Engineer: The target is a DUF3990 domain-containing protein from Bacteroidales.

Target sequence: MTTLYHGSYTAVESPLTGVGRRELDFGPGFYVTNLREQAERWARRVCVIRAVDTPTLSVYEFDESLLSSDSKRLRFEQYDQSWLNFIVSSRRGEEPWKGYDIIEGGVANDQVIDTVEDYYSGRITAEQAIGQLRFAKPTHQMCISNQAIVDKCLRFVTTEMVEEKGGQK

Starting nanobody sequence: QVQLVESGGGLVQAGGSLRLSCAASGSINSFDVMGWYRQAPGKQRELVAAIYGGESPNYADSVKGRFTLSRDNAKNTVYLQMNSLKPEDTAVYYCNVMRYNSYWGQGTQVTVSS

Backbone model:
């Protein structure tokens, strides 16, 4: 059992893989993370985009023991060349995520986005990009694109409002 | 890294107009959400308006129909046109760029006299 989080503007008790945004790097699907703070940031982002003030965290338990052995999974353990090539391929519209039920790995966040773009544009080599990426703090996202897996393996537990600290830094 | 410079604040009579500008330096991409927040004395900072990608802007209820957010991609600049200003619009206005983290400008004071 693994605790996973989803940040949004409202609770997501019954996740749907078919309404996901296509432009995300692991493709359309339902996105969760094992990093609570990352999900909280996403909730705030969604609320800013929609101009609402309801950042909401949905909490799930994911039971990997319920996955069928023929599920098509892809996991990137680190920011390496395979992850980088996948992200670049996705950003080129080549749809490398097609055919997988679950894709898991790092997020192209603020720490790494310049490196990804430099590699994408040909400004640096793969070796240079990987050298830069090794200093990045780990991140996590899991895209589930198969609704049967969501229905069987991902159990909704609770929701929480994302709290705002008083001052800002 | 993103640096933001606001301008256009000032003193204006109720019912008047102001146009705020925020010039962004550094790399801005389609993932970034750009917008404006404001903070009145003794109150918490609140979202005023935001724009994401090529989509239409969204506005807080308190400013809908009076404020317009626009973007000049060539200049990497967003504008907040503020019409029909009210004394309750008095605040420090902050430009914001959000990707995974937020980047903030220094703020510009808007004061609306009655």
């Amino acid at each position: 059992m693994t605790t996973l989080y989803h940040g949004s503007y409202t609770a997501v008790e019954s996740p749907l893989t078919g309404v996901g945004r296509r432009e995300l790097d692991f493709g359309p699907g339902f996105y969760v993370t094992n990093l609570r703070e990352q999900a909280e940031r996403w909730a705030r982002r969604v609320c800013v985009i929609r101009a609402v003030d309801t950042p909401t965290l949905s909490v799930y338990e994911f039971d990997e023991s319920l996955l069928s052995s023929d599920s098509k999974r892809l996991r990137f353990e680190q920011y390496d060349q395979s992850w980088l090539n996948f992200i670049v391929s996705s950003r080129r519209g080549e749809e490398p995520w097609k055919g997988y039920d679950i894709i898991e790995g790092g997020v192209a966040n603020d720490q790494v986005i310049d490196t990804v773009e430099d590699y994408y544009s040909g400004r640096i080599t793969a070796e240079q990009a990987i050298g830069q990426l090794r200093f990045a703090k780990p991140t996590h996202q899991m895209c589930i694109s198969n609704q049967a897996i969501v229905d069987k393996c991902l159990r909704f537990v609770t929701t929480e409002m994302v709290e705002e600290k008083g001052g800002q830094k | 890294q993103v640096q933001l410079v606001e301008s256009g604040g000032g003193l204006v009579q109720a019912g008047g107009s102001l146009r705020l500008s925020c010039a962004a330096s550094g790399s801005i991409n389609s993932f970034d959400v750009m917008g404006w927040y404001r903070q009145a004395p003794g109150k918490q900072r609140e979202l005023v308006a935001a724009i994401y990608g090529g989509e239409s802007p969204n506005y807080a209820d308190s400013v809908k129909g009076r404020f317009t957010l626009s973007r000049d991609n060539a200049k990497n600049t967003v504008y907040l046109q503020m019409n029909s200003l009210k004394p309750e619009d008095t605040a420090v206005y902050y430009c914001n760029v959000m990707r995974y983290n937020s980047y903030w400008g220094q703020g510009t004071q808007v004061t609306v006299s009655s």

All structures and binding effects here are computed predictions, not measurements.

The first change is R99D in the binder's CDR3, numbering sequentially along the chain. R99 rests against target D110. Would the complex be more or less stable?

Analyst: Much less stable, by prediction. No reliable binding arrangement emerges, so there are no new contacts to interpret. A negative charge beside the acidic D110 may be repelled. The starting design remains the parent sequence.

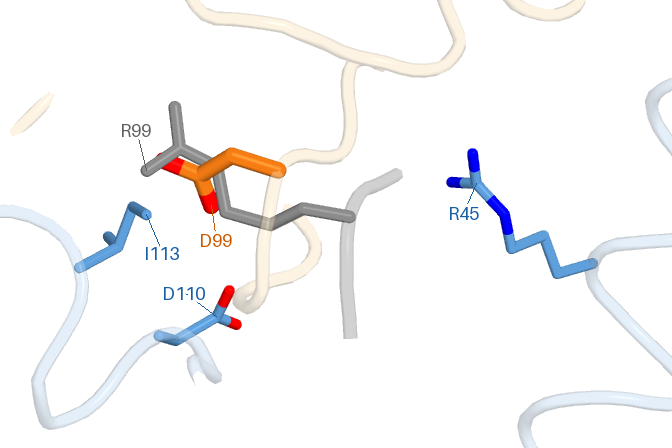
R99D laid onto the parent's pose, with the old side chain gray, the new one orange, and target R45, D110 and I113 blue. In every panel, a dashed line is a polar contact in that particular model; some don't hold up in repeat predictions, and the text doesn't count them.

Engineer: In CDR2, Y52 lies against target I49. How does the Y52F variant bind compared with the parent sequence?

Analyst: It is predicted to bind about as well. F52 still touches I49, although binder V33 loses contact with target R45. The ring seems sufficient here without its hydroxyl. The change is not carried forward.

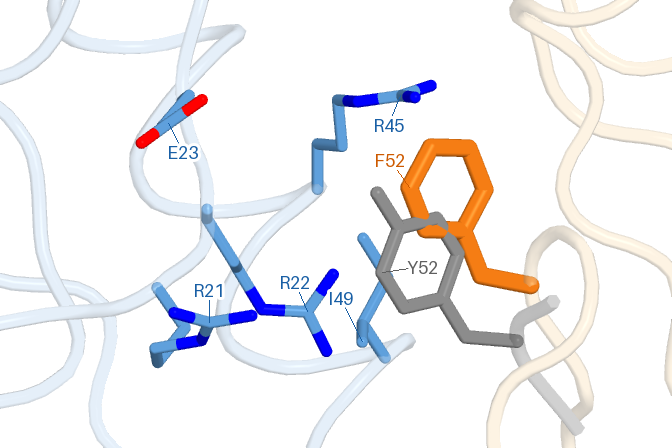
Y52F, shown with target R21, R45 and I49.

Engineer: M98 in CDR3 sits against R45 and V48 on a target helix. Does M98L improve, impair or maintain binding?

Analyst: It is predicted to improve binding. L98 touches the same residues, but the binder shifts. In CDR1, N29 moves its hydrogen bond from target E117 to D114, and S30 gains hydrogen bonds to E117. Binder Y100 leaves target V107 and N109. The shorter, less flexible leucine may seat better against the helix. M98L joins the parent sequence.

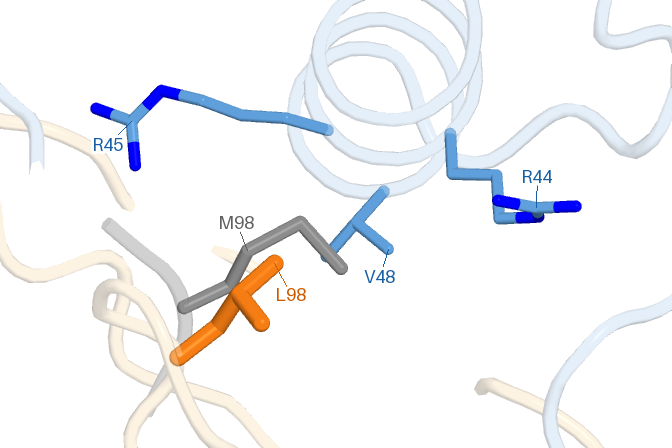
M98L, shown with target R44, R45 and V48.

Engineer: Binder N29 now touches target I113 as well as hydrogen bonding to D114. Would the N29F variant bind less well than the parent sequence?

Analyst: No, it is expected to bind better. F29 lies across target I113, D114 and E117. Binder S30 loses its bonds to E117, while R99 gains contact with target I113 and Y100 hydrogen bonds to target Q111. Covering I113 and the carbon portions of the acidic side chains probably outweighs the lost polar contacts. The parent sequence now carries N29F and M98L.

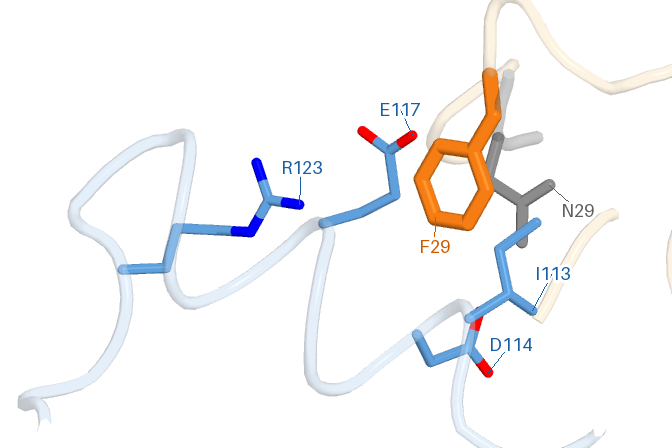
N29F, shown with target I113, D114 and E117.

Engineer: Binder L98 contacts target R45 and V48. With L98I, would the complex be more or less stable?

Analyst: Far less stable in the model. I98 keeps V48 and makes a backbone hydrogen bond to R45, but no longer nestles against that arginine. Binder F29 also loses target D114. Isoleucine is the same size as leucine but branches closer to the backbone, which suggests that shape matters here.

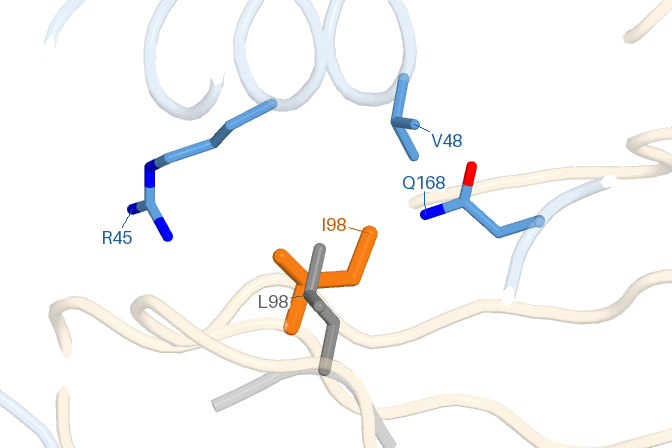
L98I, shown with target R45, V48 and Q168.

Engineer: Y100 in CDR3 touches target R41, D110 and Q111, with hydrogen bonds to R41 and Q111. How does Y100Q compare with the parent sequence?

Analyst: Its predicted binding is much weaker. Q100 retains only the contact with D110. Glutamine can form hydrogen bonds, but probably lacks the reach and broad surface to span this site.

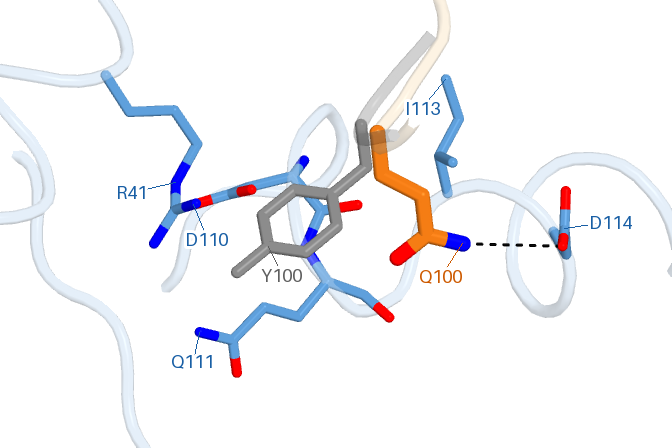
Y100Q, shown with target R41, D110 and Q111.

Engineer: Binder F29 covers target I113, D114 and E117. What is your estimate for F29D?

Analyst: It likely impairs binding severely. In the model, D29 forms a salt bridge with target R91 but sits near the like charge of E117, and binder F31 and R99 both lose target I113. Repulsion and lost nonpolar contact plausibly cost more than the bridge returns.

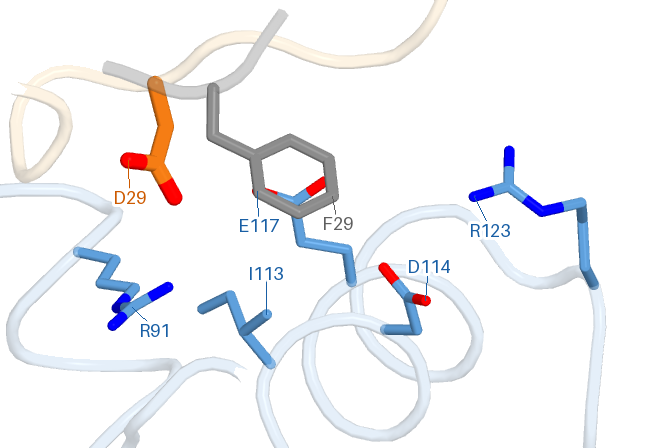
F29D, shown with target R91, I113, D114 and E117.

Engineer: Back at binder L98, against target R45 and V48, would L98F bind less well than the parent sequence?

Analyst: Yes, far less well, according to the prediction. F98 keeps those neighbors and adds target R44 and a backbone hydrogen bond to R45. Elsewhere, binder F29 loses target D114, F31 loses target N109, and R99 loses target I113. The larger ring may fit locally at the expense of the surrounding interface.

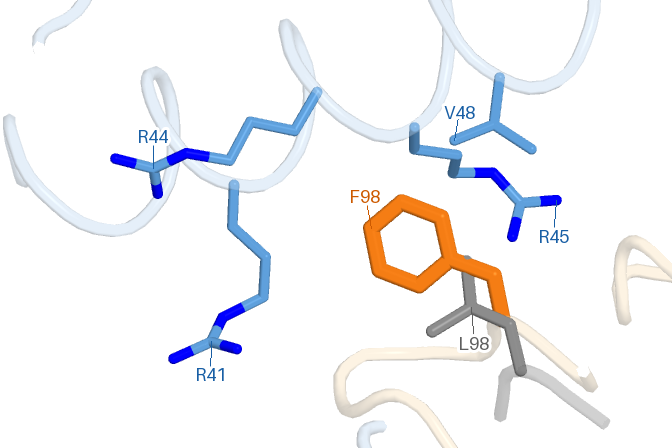
L98F, shown with target R44, R45 and V48.

Engineer: Binder Y52 still rests on target I49. If Y52F goes in alongside N29F and M98L, is the complex more or less stable?

Analyst: The computed stability is about the same. F52 preserves the I49 contact, so the hydroxyl looks dispensable in this background too. The parent sequence keeps Y52.

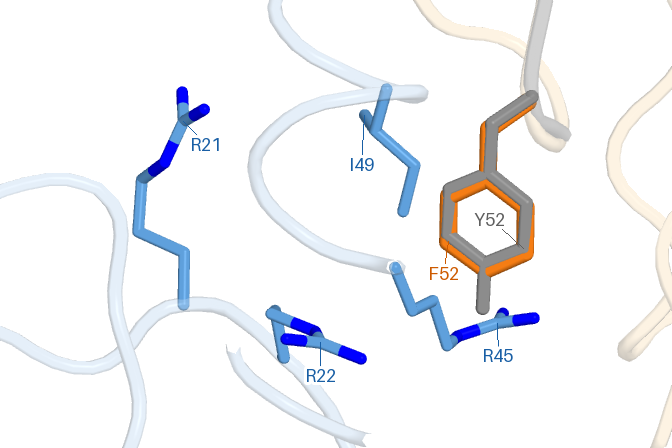
Y52F, shown with target R21, R22, R45 and I49.

Engineer: F31 in CDR1 sits among target W42, R45, N109 and I113, with a backbone hydrogen bond to R45. Describe how the F31E variant binds.

Analyst: It is modelled as binding much more weakly than the parent sequence. E31 keeps only the backbone bond. Binder R99 also loses its salt bridge to target D114, and Y100 its hydrogen bond to target Q111. Even with R45 nearby, a carboxylate seems a poor substitute for a ring filling this partly nonpolar site.

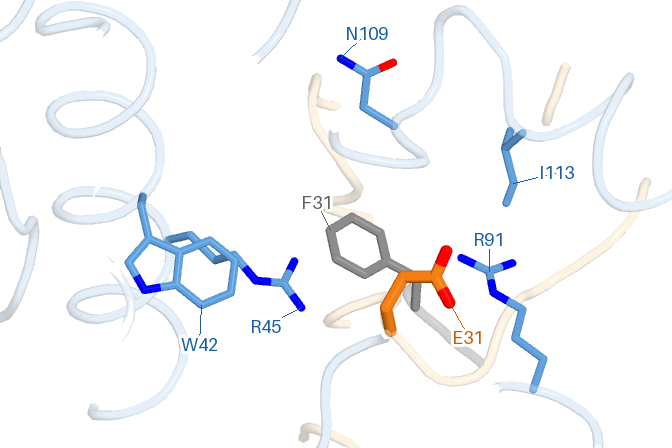
F31E, shown with target W42, R45, N109 and I113.

Engineer: Y100F removes the hydroxyl from binder Y100, which hydrogen bonds to target R41 and Q111 and touches D110. Does that improve, impair or maintain binding?

Analyst: The prediction is a large impairment. F100 leaves R41 and Q111 and lies along target V107 through D110, with a backbone hydrogen bond to D110. Binder N101 also gains bonds to D110, while F29, F31 and R99 lose contacts. The hydroxyl probably holds the ring in a position that suits the wider interface.

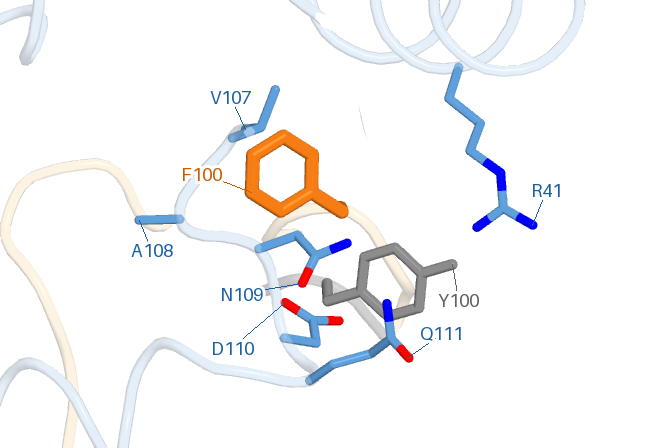
Y100F, shown with target R41 and V107 through Q111.

Engineer: F31R replaces the binder ring lying against target W42, R45, N109 and I113. Would this variant bind less well?

Analyst: Yes, it is expected to bind much less well. R31 keeps the backbone bond to R45 but reaches toward other target residues, hydrogen bonding to the E23 backbone, touching L24 and forming a salt bridge with D25. It also approaches the positive charge of target R91. As with glutamate, the likely cost is giving up the ring's snug fit.

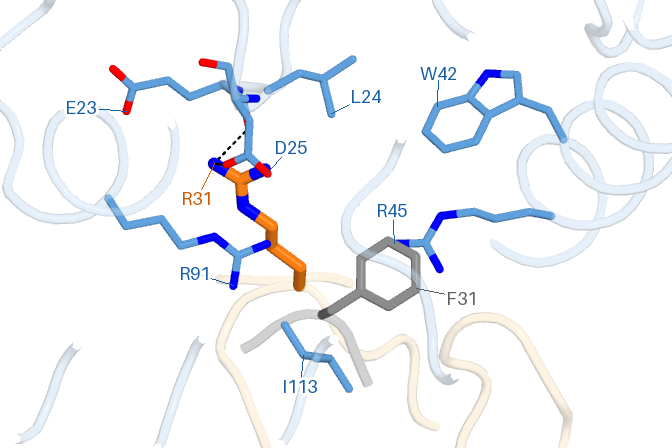
F31R, shown with target E23, L24, D25, R45 and R91.

Engineer: In the current parent sequence, R99 touches target I113 and forms a salt bridge with D114. Would R99W make the complex more or less stable?

Analyst: Much less stable is the prediction, and the binder cannot be placed with confidence. Tryptophan removes the positive charge and adds rigid bulk, either of which could be responsible.

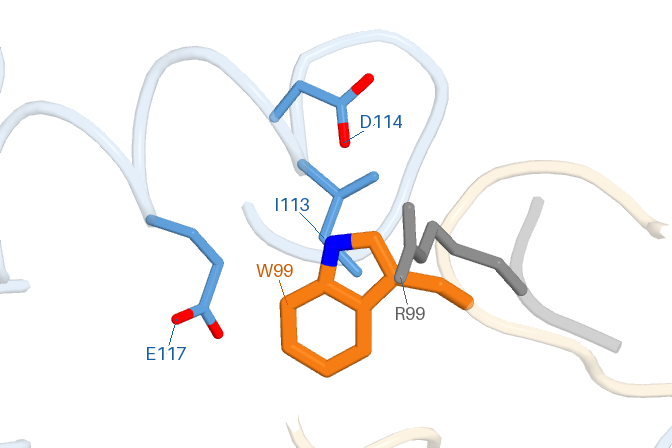
R99W laid onto the parent's pose, with target I113, D114 and E117.

Engineer: F29R puts a positive charge where the binder's ring meets target I113, D114 and E117. How does it compare with the parent sequence?

Analyst: Computed binding is far weaker. R29 does form salt bridges with D114 and E117, but it leaves I113, and binder R99 loses both I113 and its own bridge to D114. The arginines may compete for that aspartate. Taken with F29D, this suggests that nonpolar coverage matters more here than either charge.

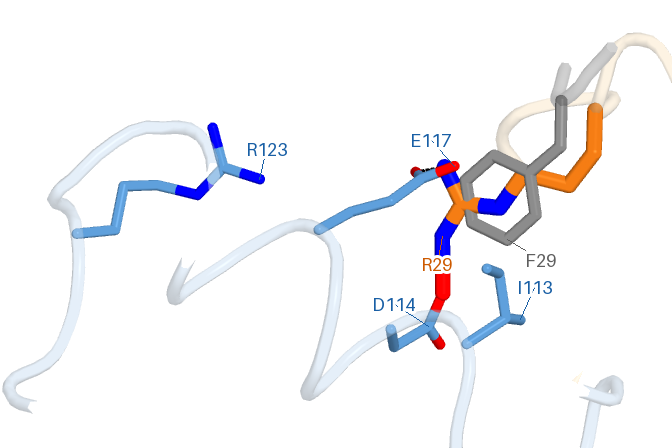
F29R, shown with target I113, D114 and E117.

Engineer: N58 in CDR2 hydrogen bonds to the backbone of target I49 and touches I49 and R50. Estimate the effect of N58H.

Analyst: It is predicted to impair binding greatly, with no dependable model of the complex. A bond to a helix backbone needs precise distance and direction, which histidine's ring may be unable to match.

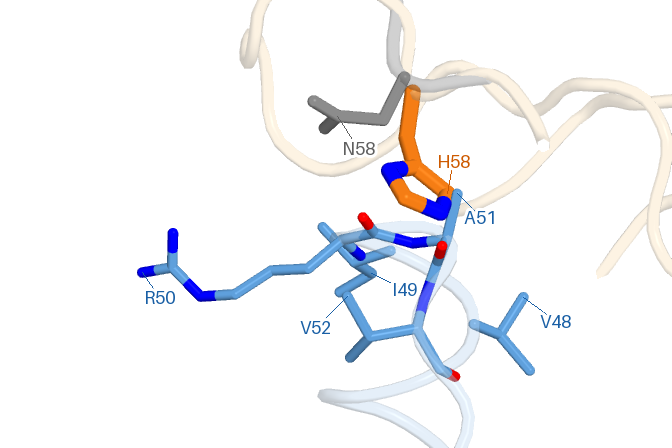
N58H laid onto the parent's pose, with target V48 through V52.

Engineer: N58W puts a broader ring at that same binder position, beside target I49 and R50. Would it bind less well than the parent sequence?

Analyst: Yes, far less well by prediction. Its placement is too uncertain for contacts to explain the result, though both changes are consistent with a site that suits a small amide.

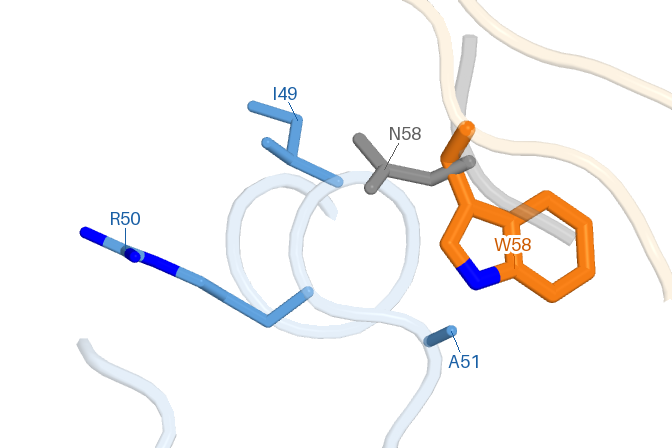
N58W, shown with target I49, R50 and A51.

Engineer: Binder F29 spans target I113, D114 and E117. With F29I, is the complex more or less stable?

Analyst: Less stable in the model, though the drop is smaller than with aspartate or arginine. I29 touches I113 and E117 but misses D114. Isoleucine appears to supply suitable chemistry over less surface than the ring.

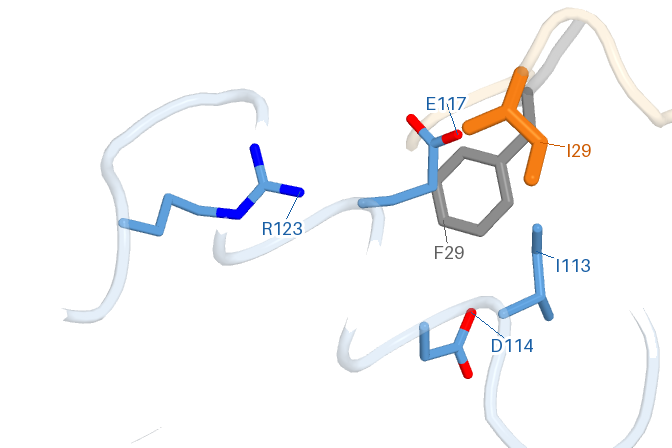
F29I, shown with target I113, D114 and E117.

Engineer: R99H replaces the binder arginine that leans on target I113 and pairs with D114. How does this variant bind?

Analyst: It is predicted to bind much more weakly than the parent sequence, and no trustworthy arrangement emerges. Histidine is shorter and mostly uncharged at neutral pH. Like aspartate and tryptophan, it lacks the long, positive side chain that this acidic region seems to prefer.

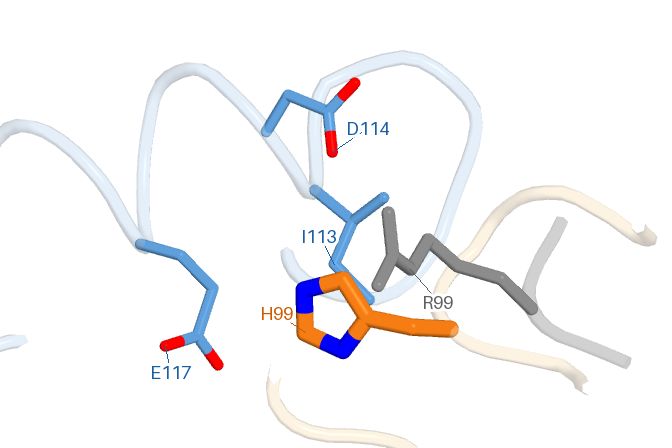
R99H laid onto the parent's pose, with target I113, D114 and E117.

Engineer: Which design comes out best overall?

Analyst: The variant carrying N29F and M98L. It is predicted to bind far better than the starting nanobody, and its interface is modelled with confidence.

Final sequence: QVQLVESGGGLVQAGGSLRLSCAASGSIFSFDVMGWYRQAPGKQRELVAAIYGGESPNYADSVKGRFTLSRDNAKNTVYLQMNSLKPEDTAVYYCNVLRYNSYWGQGTQVTVSS

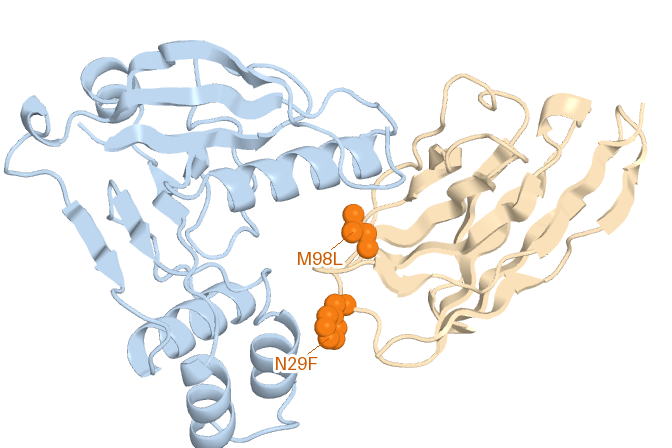
The final complex, with the target pale blue, the binder pale orange, and the side chains from N29F and M98L as orange spheres.

Engineer: What does this target want from a binder?

Analyst: The predictions favor well-fitted nonpolar side chains against its helices. Phenylalanine at binder position 29 covers target I113, D114 and E117, and another at 31 reaches from target W42 and R45 to I113. Leucine at 98 suits target R45 and V48 better than methionine, isoleucine or phenylalanine does.

They also favor precisely placed polar groups: the small amide of binder N58 at the target I49 backbone, the positive charge of R99 at target D114, and the hydroxyl-bearing ring of Y100 at target R41 and Q111. Binder position 52 accepts tyrosine or phenylalanine. Binder V33, L47, A50 and E55 also make contact, but no variant tests them.

The predictions argue against charges at 29 or 31, bulky rings at 58 or 98, and giving up the arginine at 99 or the hydroxyl at 100. A new salt bridge or extra contact should be weighed against what the rest of the interface loses.